The starting design is a 120-residue nanobody, modelled against a MarR family protein from Arcanobacterium phocae.

Target sequence: MLSPILIKKTPYCKQFIEVDNDCSTILWVLAQAELFSGGTAMERRELEHHVKKSTPTISRHIKHLAEEGWVEVVSQRPVTMRLSDEGMSRLGLR

Starting nanobody: QVQLQESGGGLVQPGGSLRLSCAASGFSFGIQLMSWVRQAPGEGREWVSSIFWNTGNTFYAKSVKGRFTIARDNVKNTLYLLMDSLKSDDTAVYYCAKLEYSGGKLTVSWGQGTQVTVSS

The two are predicted to dock like this:
Amino acid sequence: MLSPILIKKTPYCKQFIEVDNDCSTILWVLAQAELFSGGTAMERRELEHHVKKSTPTISRHIKHLAEEGWVEVVSQRPVTMRLSDEGMSRLGLR
Amino acid sequence: QVQLQESGGGLVQPGGSLRLSCAASGFSFGIQLMSWVRQAPGEGREWVSSIFWNTGNTFYAKSVKGRFTIARDNVKNTLYLLMDSLKSDDTAVYYCAKLEYSGGKLTVSWGQGTQVTVSS
């Protein structure tokens, strides 16, 4: 008897920029960095000051944002990221 | 639609204090991030501080943390930057900026800027 349920992953953050949540906060902060700071990549630790959630939670959000094509992880030690080119385009910044 | 008007700049001695104001007018529906951004002569723009409109969560550049305080008055729709322990490196035109998500995209509104000069 085969019954494994294949759970399709729905877009985690499809319209998150319009919702006040952790993912939208991350994108707003990264968009600000692109516009006002010359595109400097941001460390995860700095995002933790803005989102005020646990490190595992922030890491999960970053993973999902990267999988959805919003964010590019630039280095791992320390974890740093910026908006991807696709993320910039989706936000109307390009 | 959205208009931002800065005031409160001026000439001050090192170690002095100054309060900048940014009066916002116009109607806004979306999630908003209000920011102070500065630009010294011959240099690029430098982000200074931001505040989320609804939550009041604040963010500071490392260069100003502990010396500057961003605040907002929801009733007057006014953004403030309280600057203490000013240094010559803080000399710049200070701009108020508003990031707002509406109509499927982020938009930026800028004020005209206010000059801050720190000189002995």

Residues are numbered sequentially along each chain, not by an antibody scheme. All structures and outcomes here are computed predictions, and none has been confirmed by experiment.

The nanobody sits against a target helix that presents W28, Q32, L35 and F36. Binder residues I31, L33, F52, L99, Y101 and L106 gather around W28, while framework residues V37, W47 and W110 help enclose F36. The binder's S35 and S50 hydrogen-bond to target Q32, and its L106 makes a backbone hydrogen bond with target L91. Each variant is built on the current lead and compared with it, beginning with this design.

## T58→Y and F59→H

If T58→Y and F59→H are made in CDR2, would you expect a stronger or weaker binder? Much weaker, by the prediction. Binder T58 has no steady contact, but F59 rests against target H50. A more polar histidine may fill that spot poorly, though the variant has no reliable pose and either mutation could be responsible. The starting design stays.

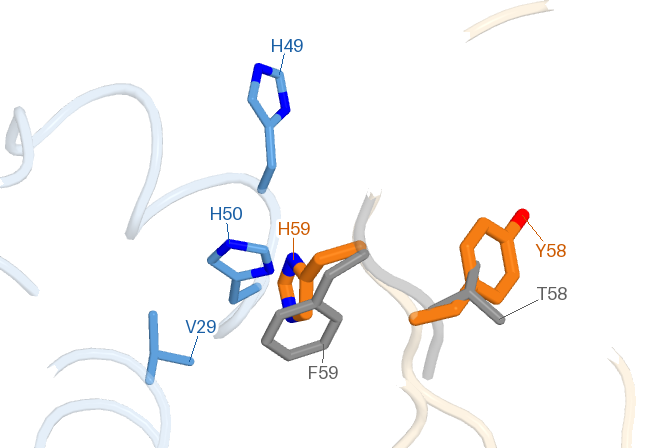
F59→H and T58→Y laid onto the earlier pose, with old side chains in gray, new ones in orange and target V29, H49 and H50 in blue. The close-ups each come from a single predicted structure, whose polar contacts are dashed; some don't hold up in repeat predictions, and the text doesn't count them.

## T55→I and N57→R

What do T55→I and N57→R, both in CDR2, do to predicted binding? They strengthen it, and this variant becomes the current lead. Before, T55 only grazes target D20, and N57 brushes target H50 and K52. Now I55 packs against target V19, while R57 hydrogen-bonds to target T25 and the backbone of V51.

Elsewhere, binder F52 trades target T25 for V19, and binder K65 gains a hydrogen bond to target H49. Both the new hydrophobic contact and arginine's longer reach plausibly help, but this variant cannot divide the credit.

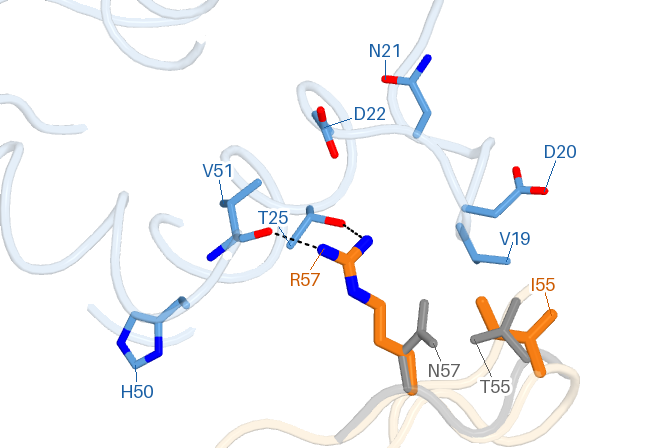
T55→I and N57→R near target V19, D20, T25, H50 and V51, with the old binder laid onto the new pose.

## Q32→A

Is Q32→A, in the binder's CDR1, a gain, a loss or neutral for predicted binding? A gain, and it joins the current lead. The glutamine has no steady contact, and the alanine only skims target W28. So light a touch explains little, though a smaller side chain may let the loop settle more comfortably.

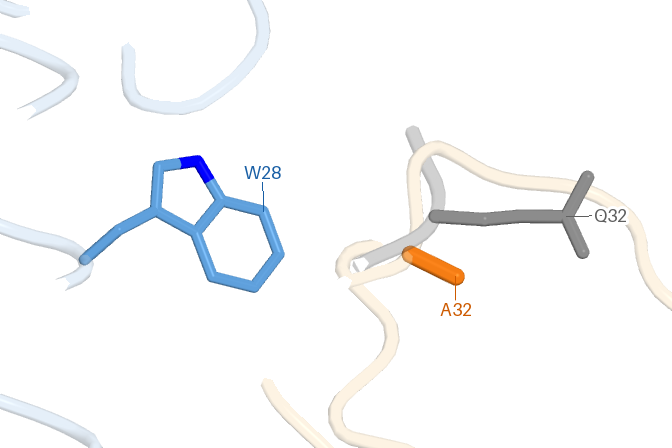
Binder Q32→A beside target W28.

## S50→H and G104→F

How does predicted binding shift, if at all, with S50→H and G104→F? It shifts far downward, and both are dropped. In the current lead, S50 in CDR2 hydrogen-bonds to target Q32, and G104 in CDR3 lies at the edge of target R90 and L91. The variant cannot be placed with confidence. Histidine may crowd the serine's site, or phenylalanine may disturb a loop shape that needs glycine.

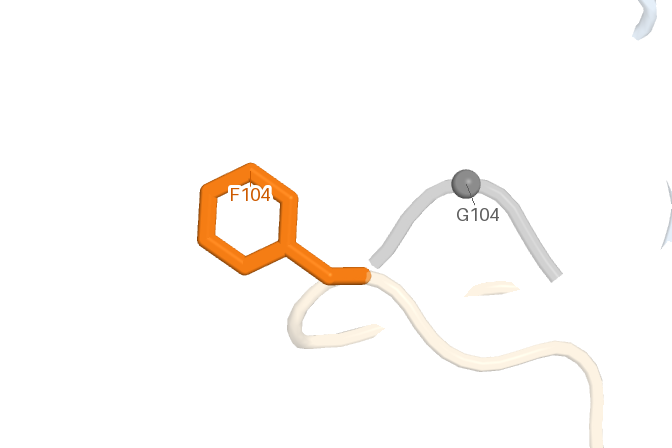
G104→F laid onto the earlier pose, with no target residue close enough to draw.

## R57→K

Would R57→K make a stronger or weaker binder in the model? Weaker, so arginine stays. Its hydrogen bonds to target T25 and the V51 backbone give way to faint contact with T25 and H50. Lysine keeps the positive charge, which suggests that this CDR2 site depends on arginine's reach and its broad, hydrogen-bonding guanidinium group.

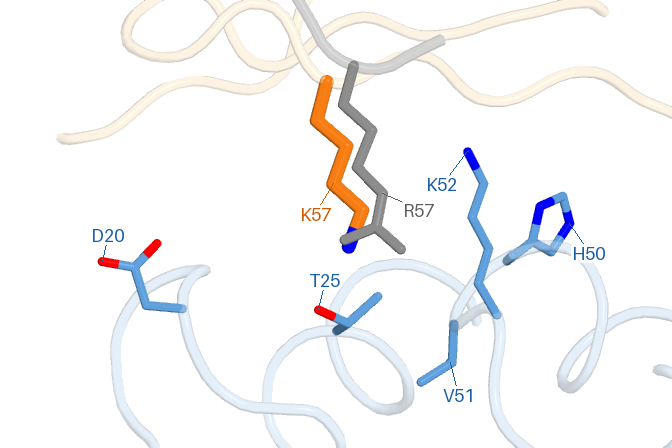
R57→K among target D20, T25, H50, V51 and K52.

## L33→D and S35→R

What happens to predicted binding with L33→D and S35→R in CDR1? It weakens sharply, and the current lead stands. Binder L33 normally lies against target W28 and Q32, and S35 against target F36. No convincing pose emerges for the variant. Burying charges beside these aromatic rings is probably costly, since charged groups must give up their surrounding water.

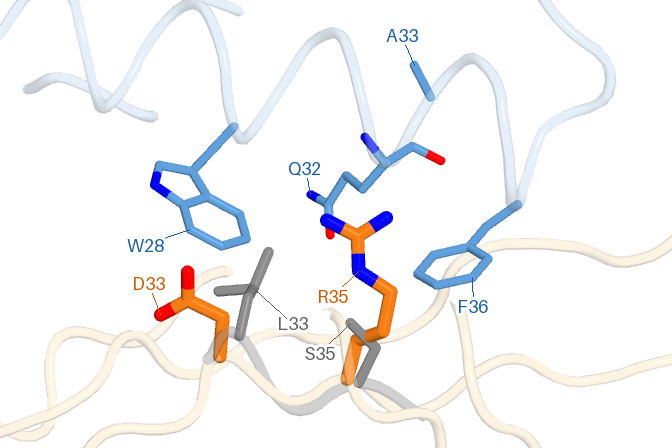
L33→D and S35→R laid onto the earlier pose, near target W28, Q32, A33 and F36.

## V108→D

Would you label V108→D a gain, a loss or neutral? A predicted loss of binding, so valine is kept. This CDR3 residue nestles against target L35 and F36, whereas aspartate keeps only a marginal contact with L35. A short, charged side chain seems a poor partner for this hydrophobic patch.

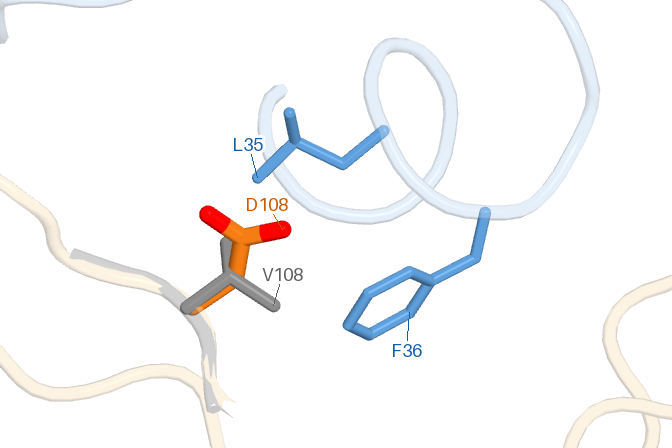
V108→D beside target L35 and F36.

## S28→T and R57→I

Which way, if either, does modelled binding move with S28→T and R57→I? Steeply down, and the pair is set aside. S28 in CDR1 has no lasting contact, while R57 hydrogen-bonds to target T25 and the V51 backbone. Isoleucine's side chain cannot make those bonds, so it is the likelier cause, although there is no trustworthy pose to inspect.

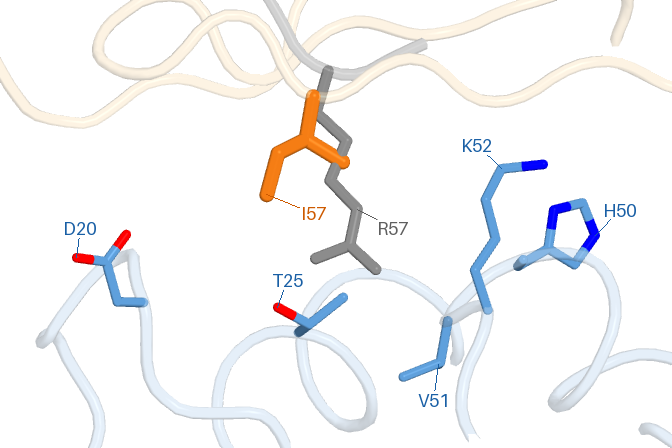
R57→I with target D20, T25, H50, V51 and K52.

## F52→W and Y101→R

With F52→W and Y101→R, would you call the result a stronger or weaker binder? It is predicted to be far weaker, and neither is kept. F52 in CDR2 and Y101 in CDR3 both lean on target W28, and Y101 also meets target I17. The variant finds no dependable pose. Tryptophan may be too bulky, or arginine may be a poor substitute for an aromatic ring.

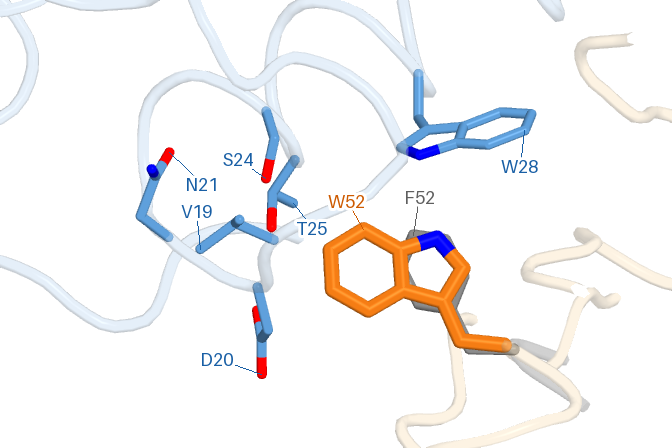
F52→W near target V19, D20, T25 and W28.

## S28→T and N54→R

What do S28→T and N54→R do to computed binding? They strengthen it, and both enter the current lead. Neither position 28 in CDR1 nor position 54 in CDR2 touches the target steadily, before or after. Elsewhere, binder Y101 exchanges target I17 for L91. These contacts do not explain the gain or show which mutation matters.

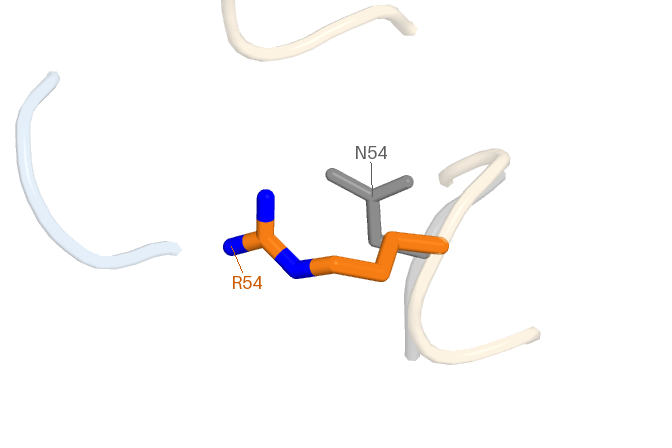
N54→R, with no target residue near enough to be shown.

## I31→N and I55→N

Do I31→N and I55→N amount to a gain, a loss or no change? A large predicted loss, so both isoleucines remain. I31 in CDR1 packs against target I17, V19 and W28, but N31 hardly reaches I17. In CDR2, N55 swaps packing against target V19 for a hydrogen bond to D20. That bond apparently cannot make up for the lost hydrophobic contacts, which include binder F52's hold on V19.

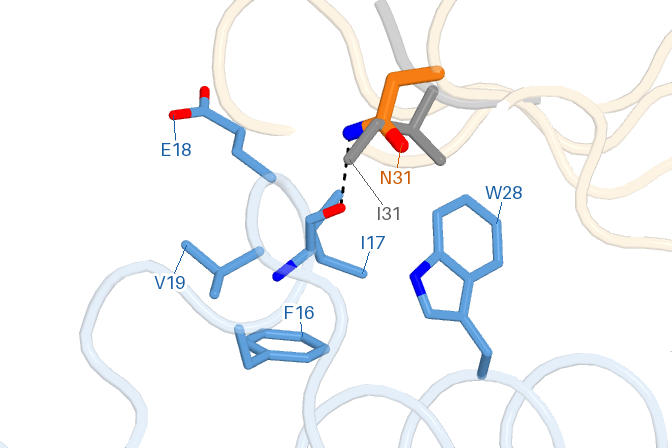
I31→N near target F16, I17, E18, V19 and W28.

## F52→W and V108→Y

Can you tell how predicted binding shifts with F52→W and V108→Y? It falls a long way, leaving the current lead in place. Binder F52 sits against target V19 and W28, and V108 against target L35 and F36. Both replacements are larger and may overfill snug sites, but the pose is too uncertain to show whether either does.

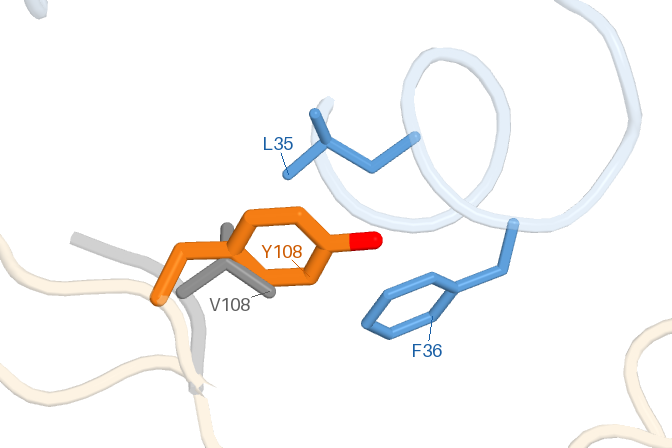
V108→Y laid onto the earlier pose, beside target L35 and F36.

## I31→N

If I31→N is made alone, is the modelled binder stronger or weaker? Far weaker, and it is not carried forward. Asparagine still packs against target I17 but loses V19 and W28, and binder K105 slips off target L91. This mutation is therefore enough for a large drop, probably because isoleucine's nonpolar branches bridge the target's loop and helix in a way that a polar amide cannot.

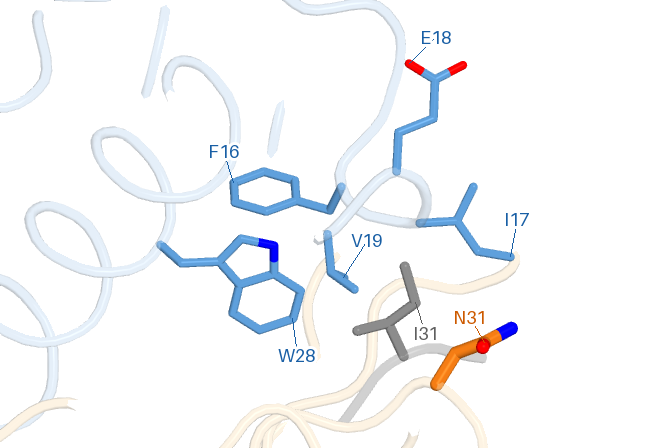
I31→N with target F16 through V19 and W28.

## I31→N and R57→T

What does pairing I31→N with R57→T do to predicted binding? It weakens it greatly, and the current lead holds. In that design, R57 hydrogen-bonds to target T25 and the backbones of V19 and H50. Neither T57 nor N31 keeps a steady contact, and binder Y101 leaves target W28 and L91. Threonine is probably too short, though I31→N alone already causes a large loss.

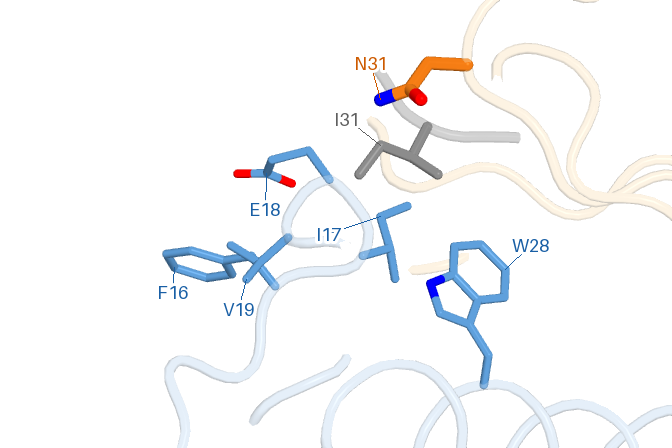
The I31→N site and target F16, I17, E18, V19 and W28.

## R57→E

Is R57→E a gain, a loss or neutral? A large loss in predicted binding, so arginine remains. The hydrogen bonds to target V19, T25 and H50 vanish, leaving a glancing contact with H50. A charged glutamate cannot donate hydrogen bonds to backbone carbonyls, and nearby target D20 may also repel it.

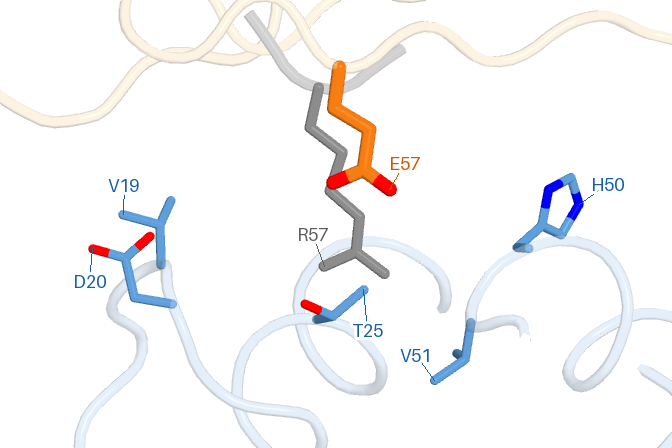
R57→E among target V19, D20, T25, H50 and V51.

## F52→Y

How does modelled binding respond, if at all, to F52→Y? It drops sharply, and phenylalanine is retained. F52 fits against target V19 and W28, and adding just a hydroxyl leaves the binder without a reliable pose. The site may have no room for a larger, more polar ring, which would also fit both variants carrying F52→W.

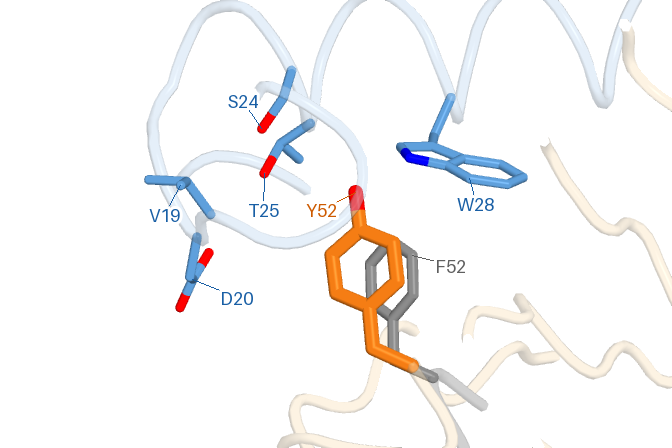
F52→Y near target V19, D20, S24, T25 and W28.

## I31→N and M34→L

Would I31→N with M34→L, both in CDR1, give a stronger or weaker binder? The prediction is much weaker, and neither is adopted. Position 31 loses its contacts with target I17, V19 and W28, while position 34 has no steady contact with either side chain. M34→L does not offset the asparagine, and its own effect is unknown.

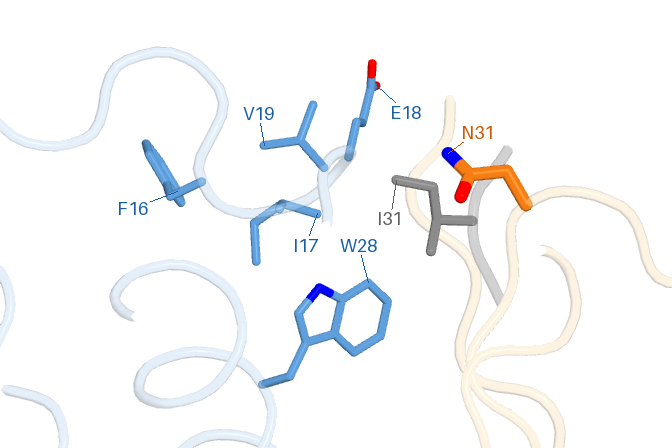
I31→N alongside target F16, I17, E18, V19 and W28.

## What this target wants

The best design carries S28→T, Q32→A, N54→R, T55→I and N57→R. It is predicted to bind far better than the start, with moderate confidence in the modelled interface.

Final nanobody: QVQLQESGGGLVQPGGSLRLSCAASGFTFGIALMSWVRQAPGEGREWVSSIFWRIGRTFYAKSVKGRFTIARDNVKNTLYLLMDSLKSDDTAVYYCAKLEYSGGKLTVSWGQGTQVTVSS

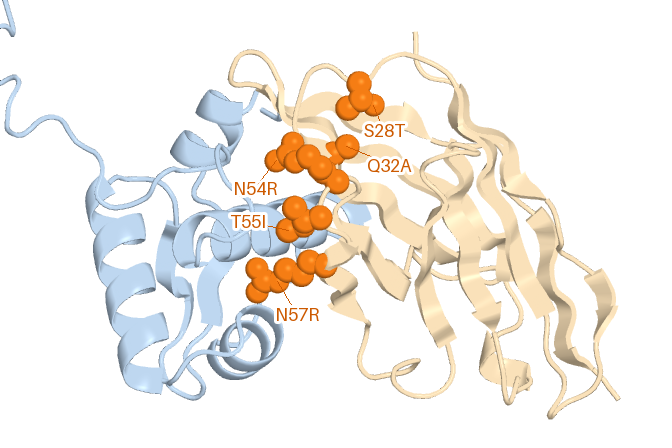
The whole final complex, with the target in pale blue, the binder in pale orange and side chains that differ from the start as orange spheres.

The predictions favor a largely hydrophobic cradle for the target helix. Binder L33, L99, Y101 and L106 cover target W28, while binder V37, W47, V108 and W110 surround target F36. Within that surface, the binder's small, polar S50 hydrogen-bonds to target Q32.

Around target V19, they favor closely fitting nonpolar side chains on the binder: isoleucine at 31, phenylalanine at 52 and, less certainly because it is never changed alone, isoleucine at 55. At binder position 57 they favor arginine, which reaches target T25 and nearby backbone, and which even lysine does not replace. Alanine is preferred to glutamine at binder position 32, and T28 and R54 help as a pair, for reasons the contacts leave open.

The clearest things to avoid on the binder are asparagine at 31, tyrosine at 52 and negative charge at 57 or 108. Paired mutations also caution, less directly, against charges at 33 and 35 and extra bulk in the core. Overall, the predictions favor preserving the packed center and adding contacts at its rim.